Engineer: How does a small helical binder grip a surface where greasy and aromatic side chains lie among charged groups and exposed backbone?

The target is matrix metalloproteinase-19 from Schizaphis graminum, possibly a single domain: MDYGFPHFVNKVDAVMIHGIPQITYLFSGEYFWVYDDQHKLLLQRHRSIKEHFKGVKTPIDDVLTWKSGDTYFFTGNQYWKFNHKHNTTENGYPKNAAEFLLGCNP

The starting minibinder is: GPRPLPESLKLTPDTASEEDFERPVSYAFNELRAHGPEGMSDDEVREEIRRQLRQQLEILRALQ

A model of the two together, with the target as the first chain:
């Protein structure tokens, strides 16, 4: 049964739930899909991650949506803070996780 | 020199355990602590990061 959900062997790399009402973003390779899981409805066909989440490198390893409203993307040893109001990666990113590991253990 | 960290922080939905969360939590903690809401303790920030990682794994598992 194909309701526009992507069919691929390696599946989804990461998931972001964002917004009010909450919408699911599925990331795979260089693309993402916008999905309403409650209604089983693909809201947007695949979109380029690079074009929409400018600056973020793919494929994405992890995504965290923080209480500030910003989203953090992690790829390899780098991460980005993405500001949804301005649709851009904030100044000072990407940051390298190795810098934190050299001097940081909570 | 010391052995470098693994290149990926990706969690495997089928095999990930709570121990596997420690590395991505450590990566994110200082950044998210600095930008988190007032009133969250360090432990609450770490638990929130774990909660989101766990939620993501559950969703990925359901999509497999």
């Amino acid at each position: 049964m194909d309701y526009g959900f992507p069919h691929f062997v390696n599946k989804v790399d990461a998931v972001m739930i964002h917004g009010i009402p909450q919408i699911t973003y599925l990331f795979s390779g260089e693309y993402f899909w916008v999905y309403d899981d409650q209604h089983k409805l693909l809201l947007q066909r695949h979109r380029s991650i690079k074009e929409h989440f400018k600056g973020v490198k793919t494929p994405i390893d992890d995504v965290l949506t923080w209480k500030s409203g910003d989203t953090y993307f992690f790829t390899g040893n780098q991460y980005w803070k993405f500001n949804h109001k301005h649709n851009t990666t904030e100044n000072g990113y990407p940051k390298n996780a190795a810098e934190f590991l050299l001097g940081c253990n909570p | 020199g010391p052995r470098p960290l693994p290149e990926s922080l990706k969690l495997t939905p089928d095999t990930a355990s709570e121990e596997d969360f420690e590395r991505p939590v450590s990566y994110a903690f200082n950044e998210l602590r600095a930008h988190g809401p007032e009133g969250m303790s360090d432990d609450e920030v770490r638990e929130e990061i774990r909660r989101q990682l766990r939620q993501q794994l559950e969703i990925l598992r359901a999509l497999q």

Analyst: In the starting model, the binder's first helix faces target aromatics such as Tyr72 and Phe74, while its second runs from target Trp66 toward Val15 and Val12. All structures and binding effects here are computed predictions, not experimental findings.

Engineer: Does binding go down after L63A?

Analyst: Yes, predicted binding falls. Leu63, ending the binder's second helix, rests against target Val12, and with alanine the mutant has no reliable placement. The lost nonpolar contact may matter in this background.

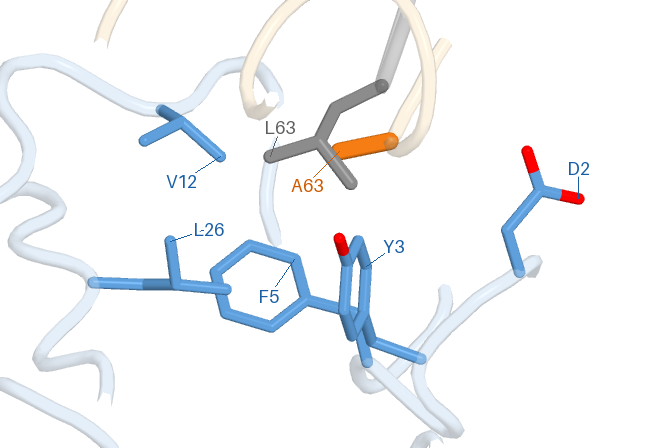
L63A near target Phe5, Val12 and Leu26, with the old side chain gray, the new one orange and target residues blue. Here and below, any dashes link polar atoms that lie close in one sampled model; a bond that most other predictions lack is treated as absent in the text.

Engineer: True or false: A28L, E31I and L60D together cost binding.

Analyst: False; predicted binding holds, in a shifted pose. Binder Leu28 adds target Leu64 to its Phe74 contact. Binder Ile31 trades hydrogen bonds and a salt bridge for packing on target Phe74, Tyr79 and Ala97, while binder Asp60 largely leaves target Val12 and Val15. Gains may offset losses. The starting design remains the running best.

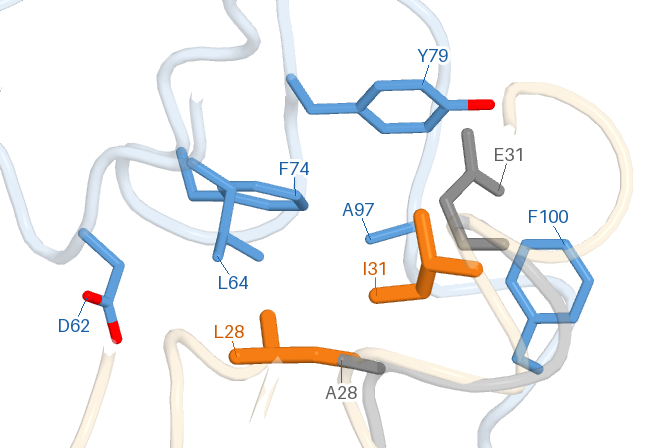
E31I and A28L near target Leu64, Phe74 and Tyr79, with the old binder laid onto the new pose.

Engineer: Is P24L a stronger or weaker candidate?

Analyst: Much stronger, the prediction says, and it becomes the running best. Neither side chain at this first-helix position steadily touches the target. The pose shifts, bringing binder Ser8 against target Gly76 and binder Leu32 against target Leu64. Proline lacks a backbone amide hydrogen, so replacing it perhaps lets the helix settle differently.

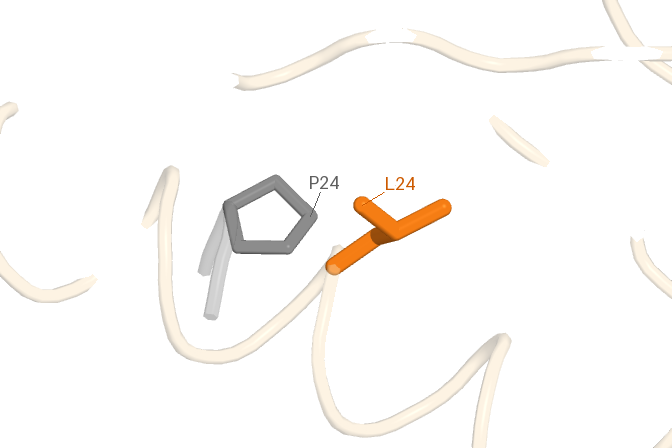
P24L, with no target residue close enough to draw.

Engineer: P37Y: keep or toss?

Analyst: Toss; modelled binding worsens. Both side chains lie against target Trp66, but binder His35 loses its backbone hydrogen bond to that residue. Proline's rigidity may suit this loop between the helices.

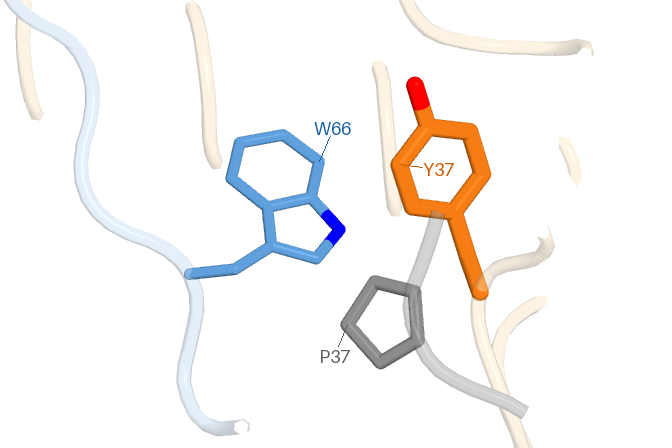
P37Y beside target Trp66.

Engineer: Could L9P, H35N and A62R together boost binding?

Analyst: No, predicted binding drops sharply, and the pose moves. Binder Leu9 lies against target Asp62, Leu64 and Phe74, whereas proline only grazes Asp62. Binder Asn35 hydrogen-bonds to target Tyr72 and Tyr79 instead of Trp66. Binder Arg62, replacing an alanine without steady contacts, pairs with target Asp37 but approaches the like-charged Lys40. The blame cannot be apportioned.

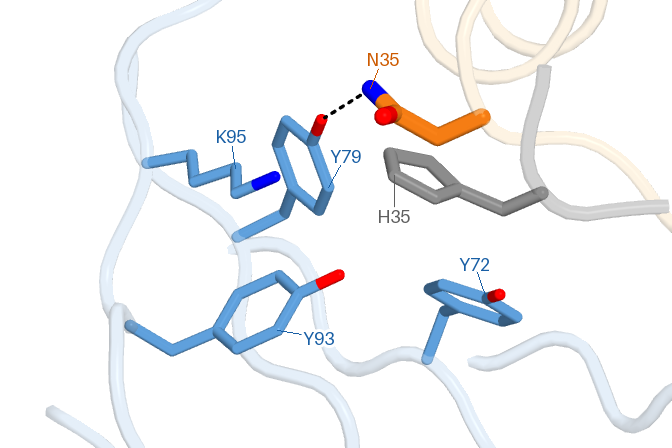
H35N among target Tyr72, Tyr79, Tyr93 and Lys95.

Engineer: Does binding fall with L11R, L32F and P37I?

Analyst: Yes, steeply in the prediction, and no dependable pose remains. In the running best, Leu11 brushes target Asp61 and Asp62, Leu32 nestles among target Leu64, Trp66, Tyr72 and Phe74, and Pro37 meets target Trp66. Phenylalanine might crowd that cluster, but any of the replacements could be responsible.

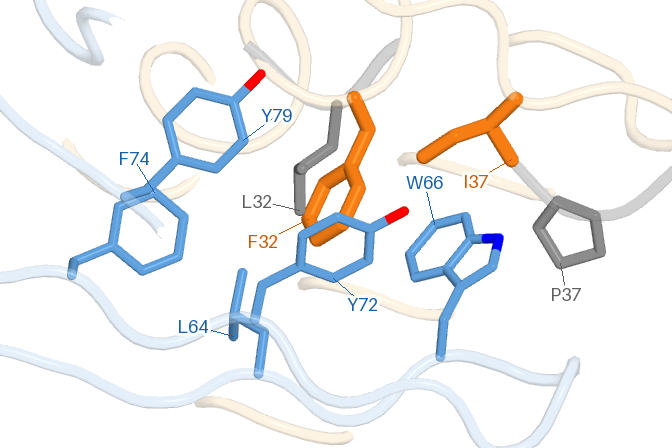
L32F and P37I near target Leu64, Trp66, Tyr72 and Phe74.

Engineer: True or false: Q56S costs binding.

Analyst: True, predicted binding weakens. From the binder's second helix, Gln56 hydrogen-bonds to target Asp62 and the backbone of target Val15 and Val63. Serine only skims Val15 and Asp62, and is probably too short to bridge these groups.

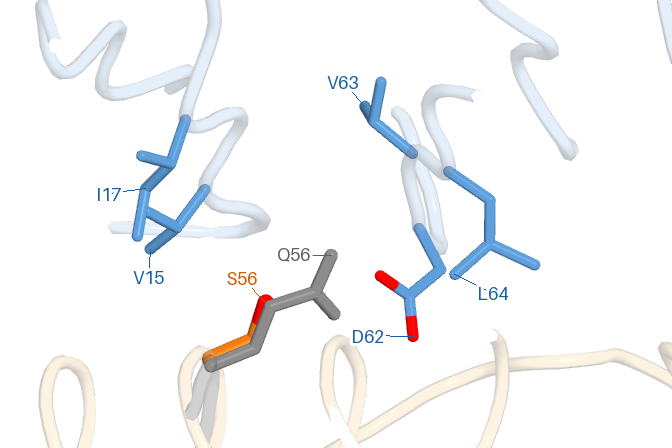
Q56S near target Val15, Asp62 and Val63.

Engineer: Is G36L stronger or weaker?

Analyst: Neither; it is predicted to be about equivalent and is not carried forward. In the binder's connecting loop, leucine packs against target Trp66, which glycine hardly reaches. However, binder Leu32 and His35 lose their contacts with Trp66, possibly cancelling the gain.

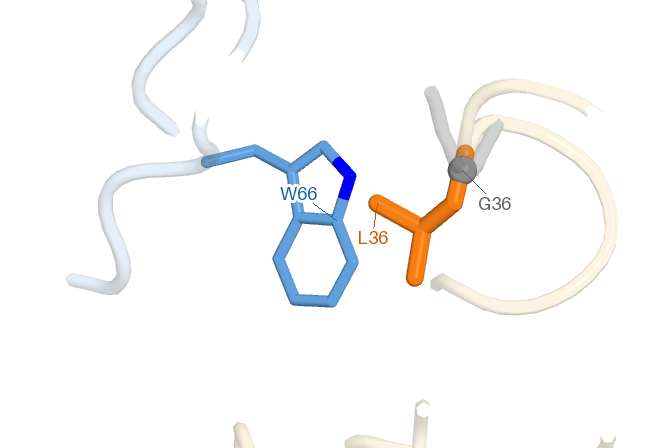
G36L beside target Trp66.

Engineer: L60V: keep or toss?

Analyst: Toss; computed binding is far worse. Binder Leu60 covers target Val12 and Val15, while valine scarcely reaches Val15, and binder Gln56 loses its hold there too. Valine's shorter reach and poorer fit to helices may both matter. Aspartate is tolerated here alongside other replacements in the starting design, so lost packing alone is an uncertain explanation.

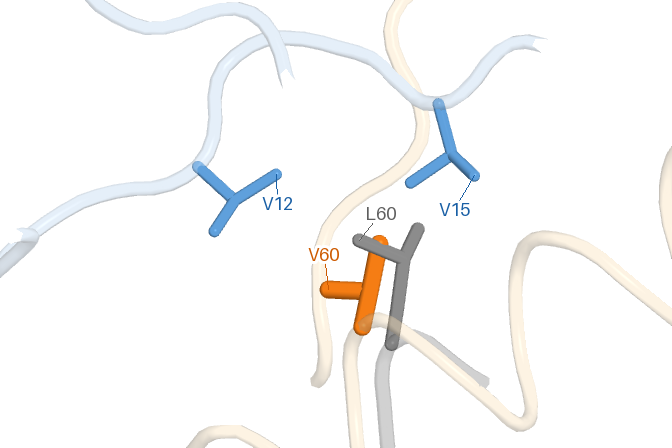
L60V near target Val12 and Val15.

Engineer: Could E31W, E48A and L63Y strengthen binding?

Analyst: No, predicted binding falls a long way, leaving no trustworthy pose. In the running best, Glu31 lies against target Tyr79, Ala97 and Phe100, Glu48 against target Trp66, and Leu63 against target Tyr3, Val12 and Leu26. The larger rings may not fit, and alanine offers less surface, but these effects cannot be separated.

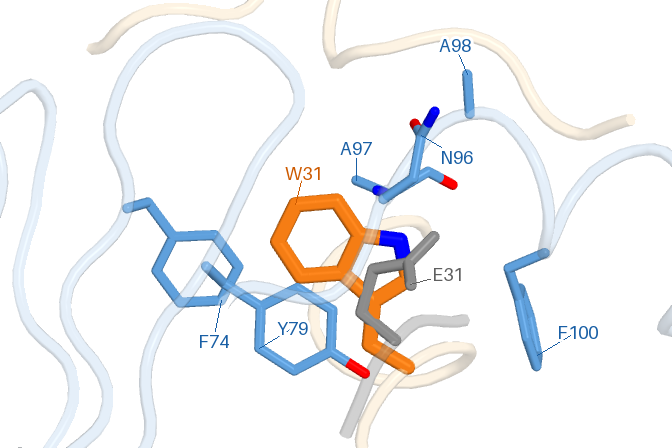
E31W near target Tyr79, Ala97 and Phe100, with the mutant laid onto the earlier pose.

Engineer: Does V45L lower binding?

Analyst: No, predicted binding stays about level, so the running best stands. Either side chain on the binder's second helix meets target Trp66, suggesting that this ring accepts a somewhat larger aliphatic partner without rewarding it.

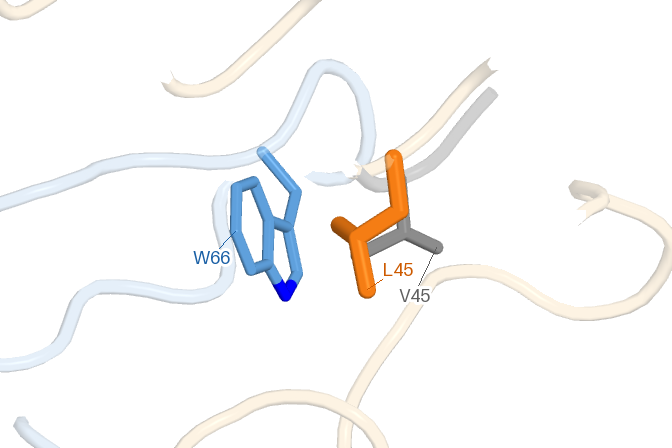
V45L beside target Trp66.

Engineer: True or false: L32K costs binding.

Analyst: True, heavily so in the model, which cannot place the mutant with confidence. Binder Leu32 sits among target Leu64, Trp66, Tyr72 and Phe74. Lysine would presumably bury a charge there with no acidic partner.

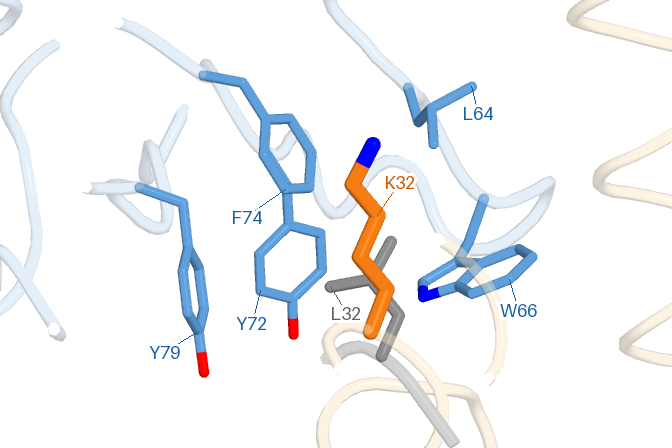
L32K among target Leu64, Trp66, Tyr72 and Phe74, with the mutant laid onto the earlier pose.

Engineer: Is L11H stronger or weaker?

Analyst: Much weaker by prediction, with no convincing pose. Binder Leu11 only brushes target Asp61 and Asp62, so its contacts do not explain this. It may support the binder's own opening loop, which would also fit the poor showing of the mutant containing L11R.

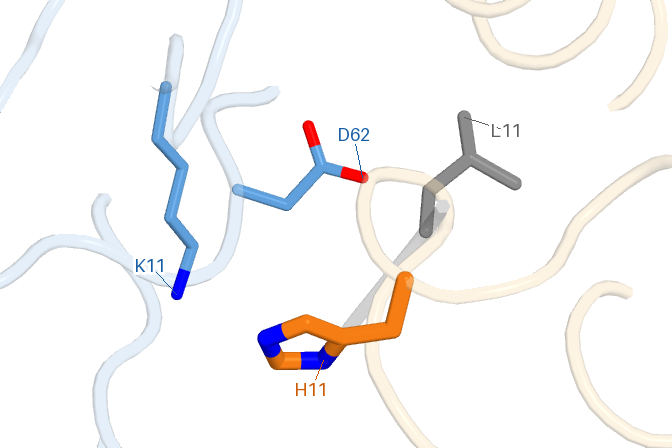
L11H near target Lys11 and Asp62, with the mutant laid onto the earlier pose.

Engineer: I59L: keep or toss?

Analyst: Either; predicted binding barely changes, and the running best retains isoleucine. Both isomers reach from the binder's second helix to target Val15 and Ile17, so nonpolar bulk seems to matter more than branching.

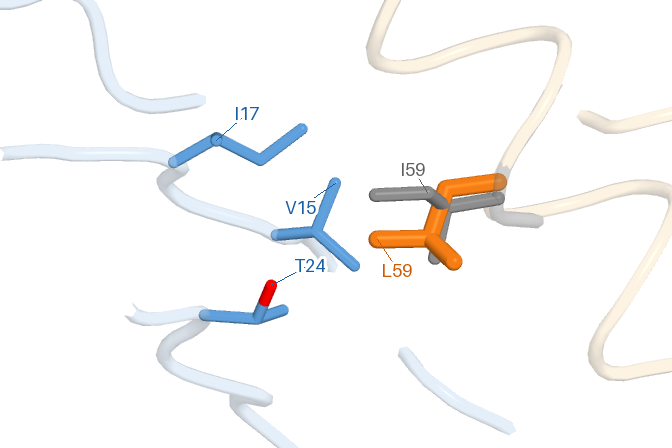
I59L near target Val15, Ile17 and Thr24.

Engineer: Could N30F boost binding?

Analyst: No, modelled binding is roughly unchanged, so it is not adopted. On the binder's first helix, Asn30 grazes target Phe100 and Leu101, while phenylalanine settles against Leu101. Extra packing at this edge apparently adds little.

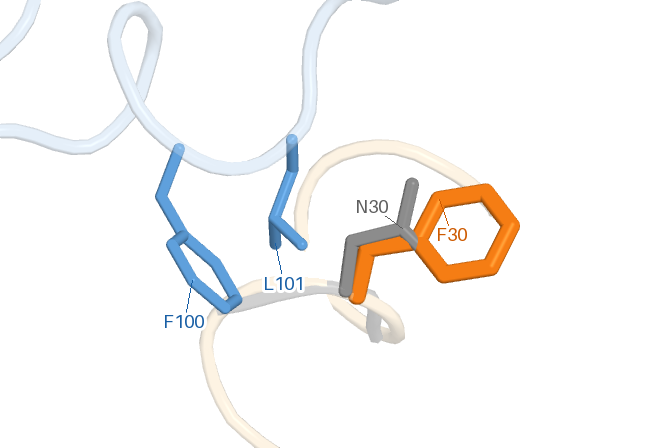
N30F near target Phe100 and Leu101.

Engineer: Does binding go down with T15V, H35D and L63A?

Analyst: No, predicted binding rises, and all three enter the running best. Binder position 15 has no steady target contact before or after, and binder Ala63 gives up most of leucine's packing. Binder Asp35 trades histidine's backbone bond to target Trp66 for one to Tyr72, hydrogen-bonds to target Tyr79 and Tyr93, and forms a salt bridge with target Lys95. A carboxylate suits those hydroxyls and that positive charge, making it a plausible contributor, though no mutant isolates it. L63A, unfavorable alone in the starting design, is tolerated in this company.

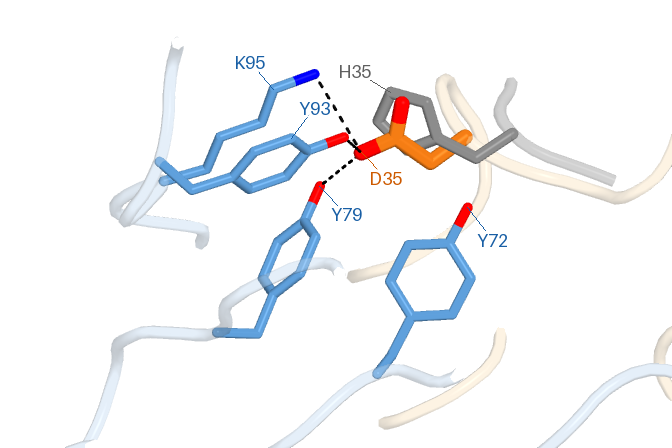
H35D among target Tyr72, Tyr79, Tyr93 and Lys95.

Engineer: True or false: G36P costs binding.

Analyst: False; predicted binding improves, giving a new running best. Neither glycine nor proline steadily touches the target here. Neighboring binder Asp35 gains packing on target Tyr93 while losing its backbone bond to Tyr72. Proline may stiffen the loop in a useful shape, which leucine would be less able to do.

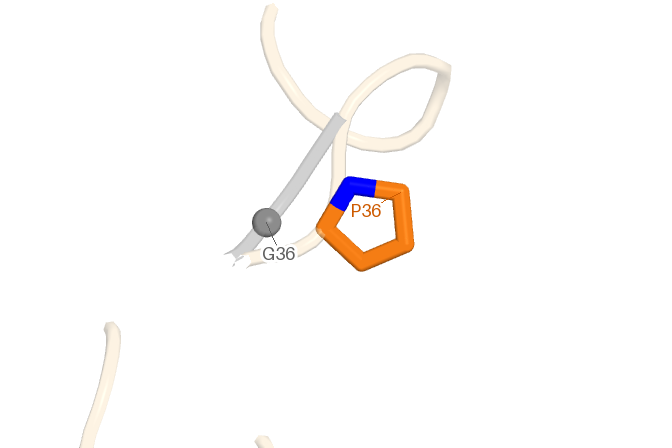
G36P, with no target residue close enough to draw.

Engineer: Which design is best overall?

Analyst: That mutant, carrying T15V, P24L, H35D, G36P and L63A. It is predicted to bind far better than the start, with a confidently modelled interface.

Its sequence is: GPRPLPESLKLTPDVASEEDFERLVSYAFNELRADPPEGMSDDEVREEIRRQLRQQLEILRAAQ

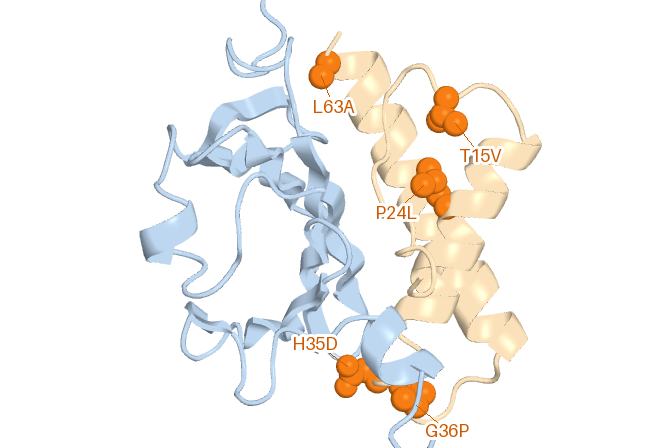
The final complex, with the target pale blue, the binder pale orange and side chains that differ from the start as orange spheres.

Engineer: So what does this target want from a binder?

Analyst: The predictions favor aliphatic side chains on its nonpolar patches: binder Leu32 against target Tyr72, Phe74 and Tyr79, Leu9 against target Leu64 and Phe74, Val45 and Ile49 against target Trp66, and Ile59 and Leu60 around target Val15. They favor polar groups that reach their partners, namely binder Gln56 at the target backbone and, less certainly, binder Asp35 among the target's tyrosines and Lys95.

Shape appears to count too, with leucine preferred at binder positions 11 and 24 and proline at 36 and 37. Added bulk at binder positions 30 and 45 brings no clear predicted gain. The replacements to avoid, on these predictions, are lysine at binder position 32, histidine at 11, tyrosine at 37, and shortening to serine at 56 or valine at 60.